# Side-chain replacements in a nanobody directed at RecO

A loop glutamate stands out in this site on the DNA repair protein RecO from Erysipelothrix, its charge lying between a tyrosine-bearing loop and a largely hydrophobic helical surface. The binder is a nanobody (VHH). All structures and binding outcomes here come from computation, and none from experiment.

Target sequence: MNNSDEGFVISTTPYREHDCMVHFLGKEYGLIRFVLPGYYKPKSKQGSLGLEFSQVRYRFNFQENRLNRILNGELIEGYLHQRTDLEWLMMMSLASEITVRTYDPSAHFYFYDHIALLFSSNNLMKAMIEFIVGIIKHQGFTPDISGCVVCGSQHINTFSIERGGYLCTMHSPAYVKDSKELLLAMKGLFIGAEIDAFLETIELTPVLERLVKYLEYHGDYRFNSWKLISGM

Starting nanobody: EVQLVESGGGLVQPGGSLRLSCAASGFTFIRYTMAWFRQAPGKEREFVAESKFLGIANYGASVVGRFTMSRDDSKNTVYLQMNSLRAEDTAVYYCAAALAGAGPDGFLYWGQGTLVTVSS

Modelled complex:
């Protein structure tokens, strides 16, 4: 029986002498690894099927708990214009690594819908921030933004990664202070308030950095793509 | 005009080492996946190594553990350090460039190649 799915090419890596391994986020089948035979051969007819950060349709014979092989397919959308944008490439690389590392079948549509949004988004930073927030919530690491995690004070000074939430001045490290914008963003993002307009008025890089580091710390991840991006 | 110029090829004994270089010009280097391919006489061109956009390196099965690829974005140059060379590594080595994430059809720019001969 031949199976078919459409979805996103998340990453590719060389496999054996002529092939590649594809991580595919399928609309129906979820995150699946495939072998794409002959990918590196000269004049390969399958070359367009292994374009990272693209939308494709694959045909295959599905076998649970086995490494499946792509029989054929077609490229639906290559995002070729976007690939000239360094920010797009950085965000796609980060989103792909986060997806592979954090994917949970019980949250499949969350991953699928967010990846679809990210690949076509005009506001990459906001889309990435929202993606990471939902992953933090799903993994059970939602920060305490109701008041200082130590004493309950409403006079907030910092958002602590290690303490998993807000700290007041008394319980913050000496001479450490977060901006009001960062603190308001964290609160709005995690209580689910409508803060889209606010997020468009602030610098999002510090918010993204804090969220990536929070997920790394509490989930015991190390995102290689983030390390490379932040060193730029 | 896009140019990829390989250098560093030559004759070397089995077990020896060589370092290949590929100097690139005419495009925005940092956005490209750089790769090395090789073609032995009478054989099809085969993948050797790639350095993706963020410097992530991947290797073909026949060279993993022996070859190391690196890139210097400030000099628009990639390198292939080849150690523990074997007779079957004899080939013309080609440098190639593609936009990040592109497959083999996306390698739009190729160098002229540099010959590596491994013979006692």
């Amino acid at each position: 029986m031949n199976n078919s799915d459409e979805g996103f090419v998340i990453s590719t890596t060389p496999y054996r002498e002529h092939d590649c391994m594809v991580h595919f986020l399928g609309k129906e089948y979820g995150l699946i690894r495939f072998v794409l035979p002959g990918y590196y051969k000269p004049k390969s007819k399958q070359g367009s099927l292994g374009l990272e950060f693209s939308q494709v349709r694959y045909r295959f014979n599905f076998q649970e708990n086995r490494l499946n092989r792509i029989l054929n397919g077609e490229l639906i959308e290559g995002y070729l214009h976007q690939r000239t944008d360094l920010e797009w490439l950085m965000m796609m690389s980060l989103a792909s690594e986060i997806t592979v590392r954090t994917y949970d079948p019980s949250a499949h549509f969350y991953f699928y819908d967010h990846i679809a949004l990210l690949f076509s988004s005009n506001n990459l930073m906001k889309a990435m921030i929202e993606f990471i927030v939902g992953i933090i919530k799903h993994q059970g690491f939602t920060p305490d933004i109701s008041g200082c995690v130590v004493c309950g004070s409403q006079h907030i000074n910092t958002f602590s990664i290690e303490r998993g939430g807000y700290l007041c001045t008394m319980h913050s490290p000496a001479y450490v202070k977060d901006s009001k914008e960062l603190l308001l963003a964290m609160k709005g993002l995690f209580i689910g308030a409508e803060i889209d307009a606010f997020l468009e008025t602030i610098e999002l890089t510090p918010v993204l950095e804090r969220l990536v580091k929070y997920l790394e710390y509490h989930g015991d991840y190390r995102f290689n793509s983030w390390k490379l991006i932040s060193g730029m | 005009e896009v140019q990829l110029v390989e250098s560093g090829g030559g004759l070397v004994q089995p077990g020896g080492s060589l370092r290949l270089s590929c100097a690139a010009s005419g495009f925005t280097f940092i956005r490209y996946t750089m790769a090395w391919f090789r073609q032995a006489p009478g054989k099809e061109r085969e993948f050797v190594a790639e350095s993706k956009f963020l410097g992530i390196a991947n290797y073909g099965a026949s060279v993993v553990g022996r070859f190391t690829m690196s890139r210097d974005d400030s000099k628009n140059t990639v390198y292939l350090q080849m150690n523990s060379l074997r007779a079957e590594d004899t080939a013309v080595y080609y440098c190639a460039a593609a936009l990040a994430g592109a497959g083999p059809d996306g390698f739009l720019y190729w160098g002229q190649g540099t010959l590596v001969t491994v013979s006692s």

Numbering is sequential along each chain and follows no antibody scheme. The glutamate, target E52, forms a salt bridge with binder K52. Each candidate carries replacements in the binder and is compared with the parent sequence, the best design up to that point.

## R31→I/F53→L

Predicted affinity for R31→I/F53→L stays about the same. In CDR1, isoleucine gives up arginine's hydrogen bond to the target T84 backbone but lies against T84, L86 and L89. In CDR2, phenylalanine covers target L86, L89 and M90, whereas leucine reaches only L89. Gain and loss may cancel, and the parent sequence stands.

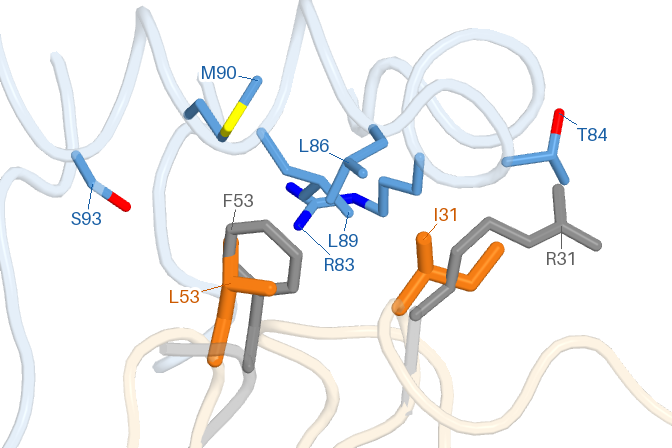
R31→I/F53→L beside target T84, L86, L89 and M90, with old side chains gray, new ones orange and target residues blue. Each close-up shows one of several predicted models, with close polar atoms joined by dashes; the text goes by what most predictions agree on, which may be fewer bonds.

## Y59→M/P104→G

With Y59→M/P104→G, the binder is predicted to bind much more readily. Binder residue 59 only grazes target P14 before and after. In CDR3, proline's contact with target Y39 and Y40 dwindles to glycine's light touch on Y39, while binder L54 trades target S225 for M90, S93 and I229. A more flexible loop may let the nanobody settle better, although neither replacement is isolated. This candidate becomes the parent sequence.

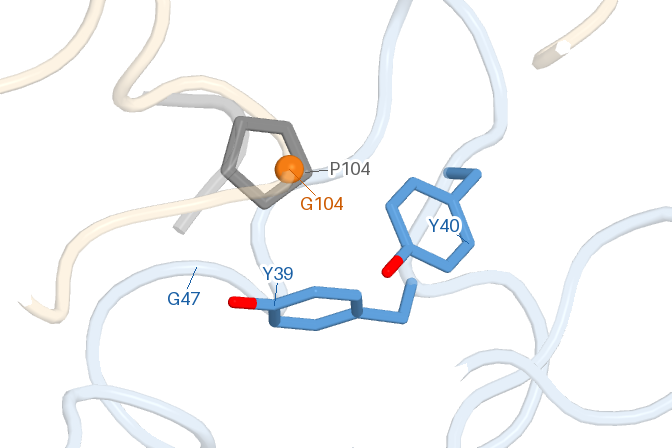
P104→G near target Y39, Y40 and G47.

## I30→F/D105→S

Engagement with the target likely remains steady for I30→F/D105→S. Phenylalanine rests on target L86, which isoleucine only brushes, and serine turns aspartate's contact with target S44 into a hydrogen bond to its backbone. These contacts bring no evident net benefit, and neither replacement is kept.

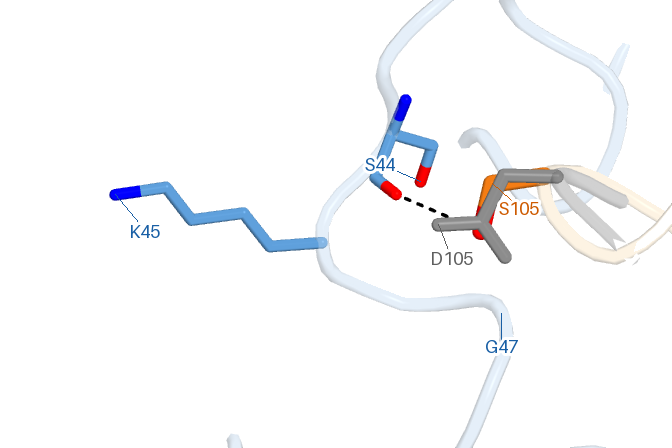
D105→S near target S44, K45 and G47.

## K52→Y/L54→F

Given K52→Y/L54→F, the candidate is expected to fall far short of the parent sequence in binding. In the parent, binder K52 hydrogen-bonds to target T12 and pairs with E52, while binder L54 nestles among target M90, S93, L228 and I229. The candidate has no reliably modelled position, so its contacts cannot be read. Losing the charge is a plausible cause.

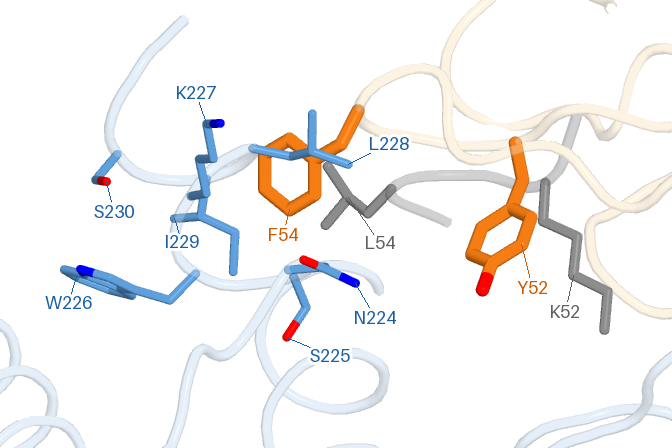
K52→Y/L54→F superposed on the parent's pose, with target S225, L228 and I229 among the residues drawn.

## G103→E

The predicted effect of G103→E on binding is strongly unfavorable. Glycine's backbone hydrogen bond to target Y39 disappears, and glutamate finds no stable partner. Binder L99 and A100 also lose nonpolar contact with target R83 and L89, respectively. This lone replacement suggests that the loop needs glycine's small size or backbone freedom here.

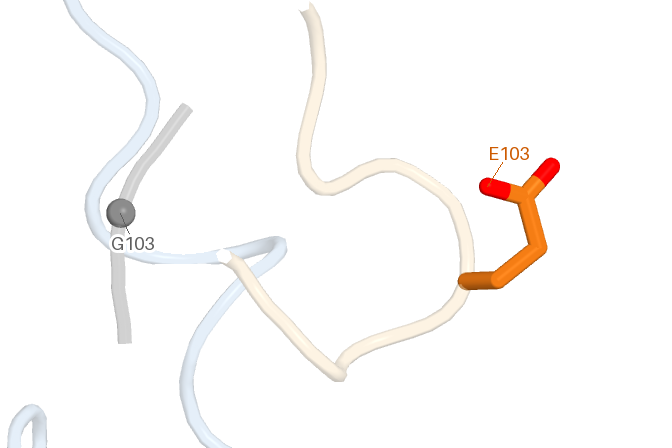
G103→E with the parent superposed on the candidate's pose, no target residue being near enough to draw.

## I30→G/G101→S

For I30→G/G101→S, predicted binding worsens sharply. Binder residue 30 loses an already marginal contact. Binder G101 shares a backbone hydrogen bond with target E52, but serine merely skims L51, and the bond from binder A100 to target R83 also goes. Disturbance of the CDR3 backbone seems the likelier cause, though the replacements are not separated.

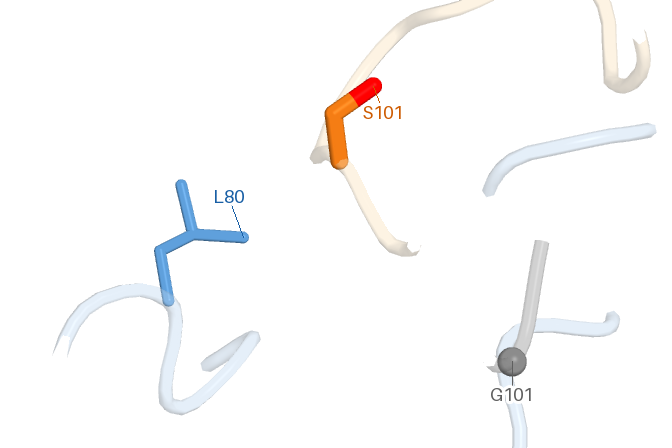
G101→S near target L80, with the parent superposed on the candidate's pose.

## F53→M/G103→S

Predicted affinity drops steeply with F53→M/G103→S. Methionine keeps only target L89 from the patch that phenylalanine covers. Serine loses the backbone bond to target Y39 and sits loosely by G47. Both may contribute, and the result fits the idea that even a small side chain is unwelcome at binder position 103.

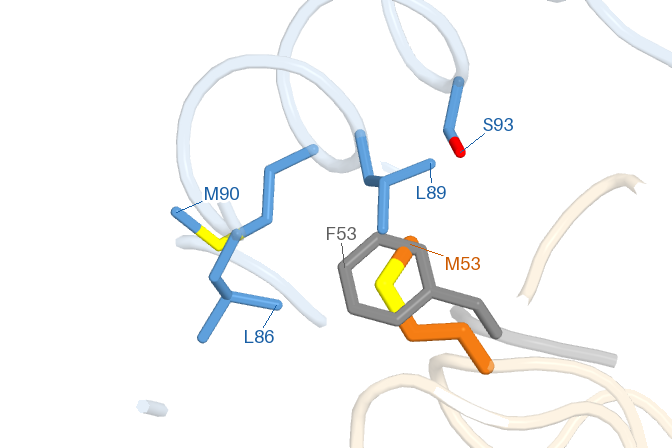
F53→M beside target L86, L89, M90 and S93.

## L54→F/A102→S

Carrying L54→F/A102→S, the binder is expected to bind less readily. Phenylalanine retains target M90, S93 and L228 but misses I229. Serine, like alanine, hardly reaches target Y39 and L51. The flat ring may fit this helical surface less well than branched leucine, though a cost from serine cannot be excluded.

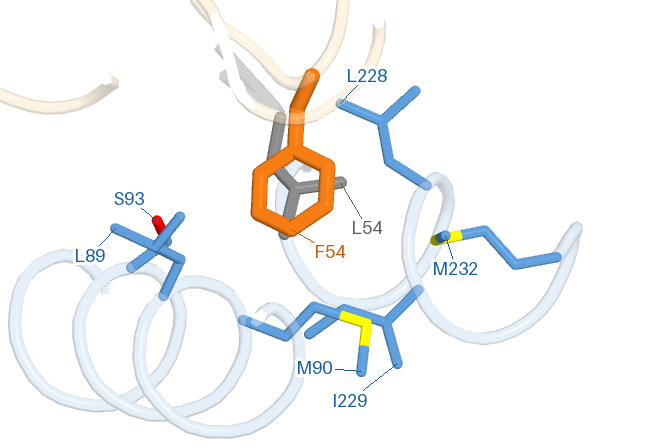
L54→F among target M90, S93, L228 and I229.

## N58→L/M59→R

The N58→L/M59→R candidate likely engages the target about as well as the parent sequence. Leucine loses asparagine's contact with target P14, while arginine leans on that proline more fully than methionine does. One CDR2 neighbor may be standing in for the other, although contacts also shift elsewhere. The parent sequence is retained.

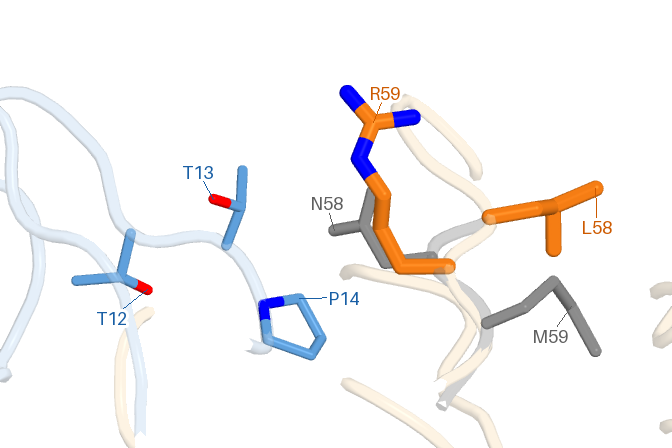
N58→L/M59→R beside target T12, T13 and P14.

## K52→Y/A102→R

K52→Y/A102→R is expected to bind far more weakly than the parent sequence. Tyrosine hydrogen-bonds to target E52 but loses lysine's salt bridge and bonds to T12. Arginine, replacing a scarcely engaged alanine, takes over the pairing with target E52 and bonds to the T12 backbone and Y39. Binder L54 meanwhile loses target S93 and I229. Supplying the charge from CDR3 apparently cannot substitute for the lysine.

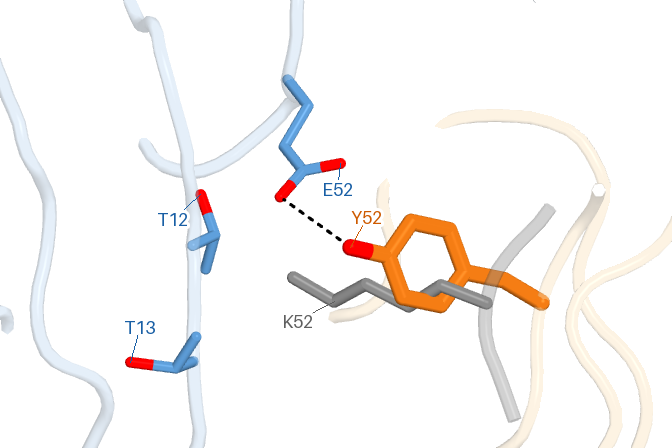
K52→Y beside target T12, T13 and E52.

## L54→F/G103→W

The computed effect of L54→F/G103→W on binding is highly unfavorable. Phenylalanine keeps all of leucine's partners this time. Tryptophan lies against target Y39 and Y40, but glycine's backbone bond is lost, and binder L99 and A100 lose the same contacts as with G103→E. That resemblance points to position 103, without clearing the phenylalanine.

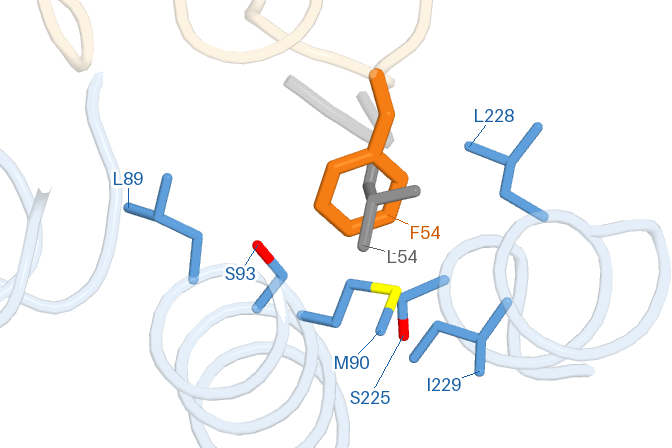
L54→F among target M90, S93, L228 and I229.

## R31→I

With R31→I alone, predicted binding improves. Isoleucine keeps arginine's contacts with target T84 and L89 while giving up the hydrogen bond to T84. Elsewhere, binder I56 gains target L228, and binder L54 loses M90 and S93. A compact nonpolar side chain probably suits this hydrophobic edge better than a charged one. F53→L may have masked that benefit earlier, although the parent differed. R31→I is carried forward.

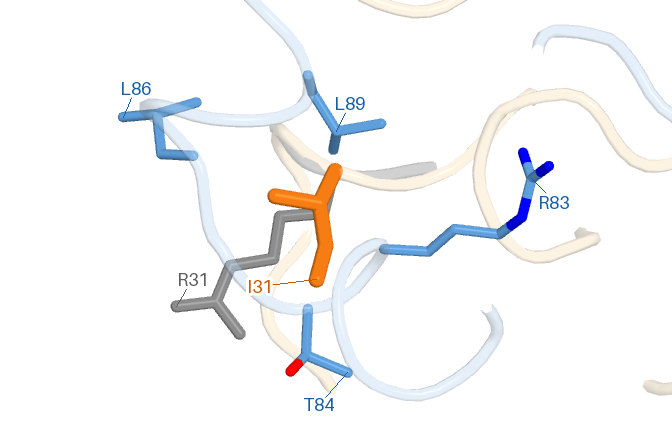
R31→I beside target R83, T84, L86 and L89.

## L54→Q/D105→E

Predicted affinity goes down for L54→Q/D105→E. Glutamine holds target L228 but loses I229, while glutamate touches target S44 much as aspartate does. Binder K52 also loses a hydrogen bond to target T12, and binder F53 loses M90. A polar amide may be a poor match for the hydrophobic helix face, though it is not tested alone.

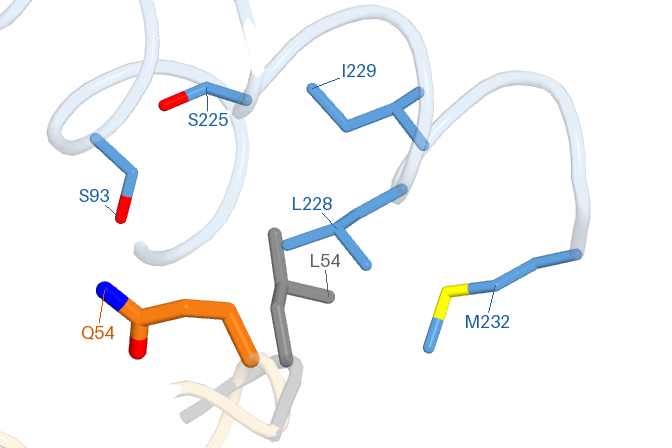
L54→Q near target S225, L228 and I229.

## F53→M/G104→T

Bearing F53→M/G104→T, the binder is predicted to bind much less readily. Methionine keeps target L86 and L89 but loses M90. Threonine, in place of a lightly touching glycine, bonds to the target Y40 backbone and contacts K41. However, binder A100 and G101 lose their backbone bonds to target R83 and E52, suggesting that the new contacts come at the cost of displacing CDR3.

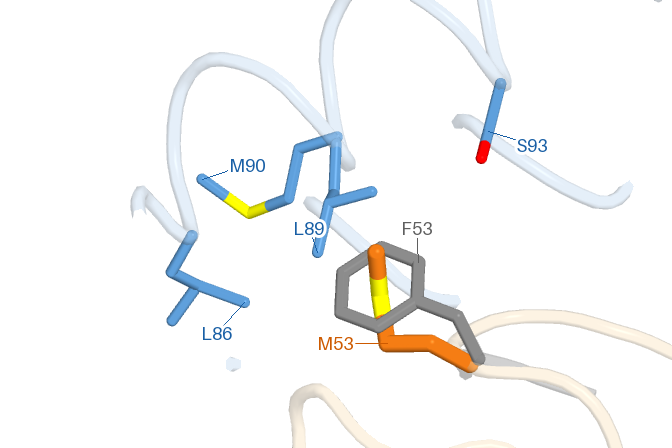
F53→M beside target L86, L89, M90 and S93.

## A102→W/L108→Q

Engagement with the target likely strengthens for A102→W/L108→Q. Where alanine only grazes target Y39 and L51, tryptophan spreads across G47, S48, L51 and L80. Binder residue 108 makes no lasting contact in either form. Binder L54 regains target M90 and S93, and binder D105 adds a backbone bond with target Y39. The indole plausibly fills unused space, although its contribution is not isolated. Both replacements are kept.

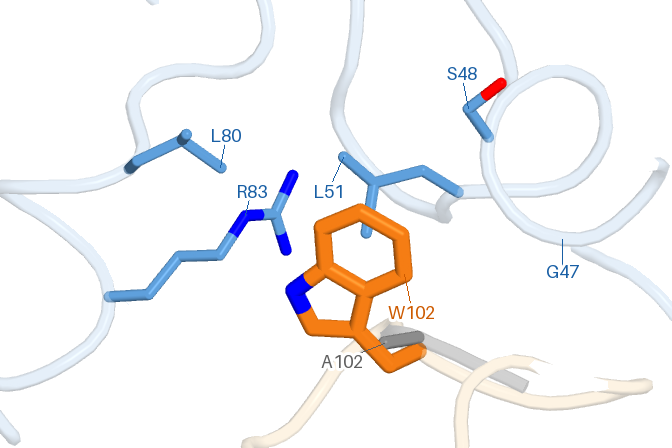
A102→W among target G47, S48, L51 and L80.

## The resulting design and the preferences of the site

The best design overall carries R31→I/Y59→M/A102→W/P104→G/L108→Q. Its interface is modelled with confidence, and its predicted binding is far better than that of the starting nanobody.

Final nanobody: EVQLVESGGGLVQPGGSLRLSCAASGFTFIIYTMAWFRQAPGKEREFVAESKFLGIANMGASVVGRFTMSRDDSKNTVYLQMNSLRAEDTAVYYCAAALAGWGGDGFQYWGQGTLVTVSS

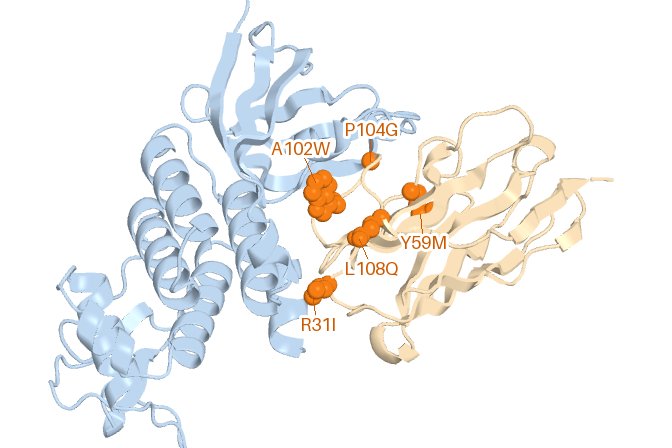
The final complex, with the target pale blue, the binder pale orange and side chains that differ from the start as orange spheres.

On the helical surface, the predictions favor nonpolar binder side chains: I31 against target T84 and L89, F53 across L86, L89 and M90, and L54 against M90, S93, L228 and I229. They favor lysine at binder position 52 for target T12 and E52. Binder F37, F47 and E50, never varied, hold target Y40.

In CDR3, the predictions favor a large aromatic at 102, near target L51 and L80, flanked by glycines at 101, 103 and 104. The loop binds largely through its backbone in the final model, with A100 bonded to target R83, G101 to E52, and G104 and D105 to Y39.

The clearest thing to avoid is a side chain at binder position 103. On evidence from paired replacements, the predictions also disfavor side chains at 101 and 104, tyrosine at 52, methionine at 53, and phenylalanine or glutamine at 54. New contacts appear to be of little value when they displace the CDR3 backbone bonds or the lysine's salt bridge.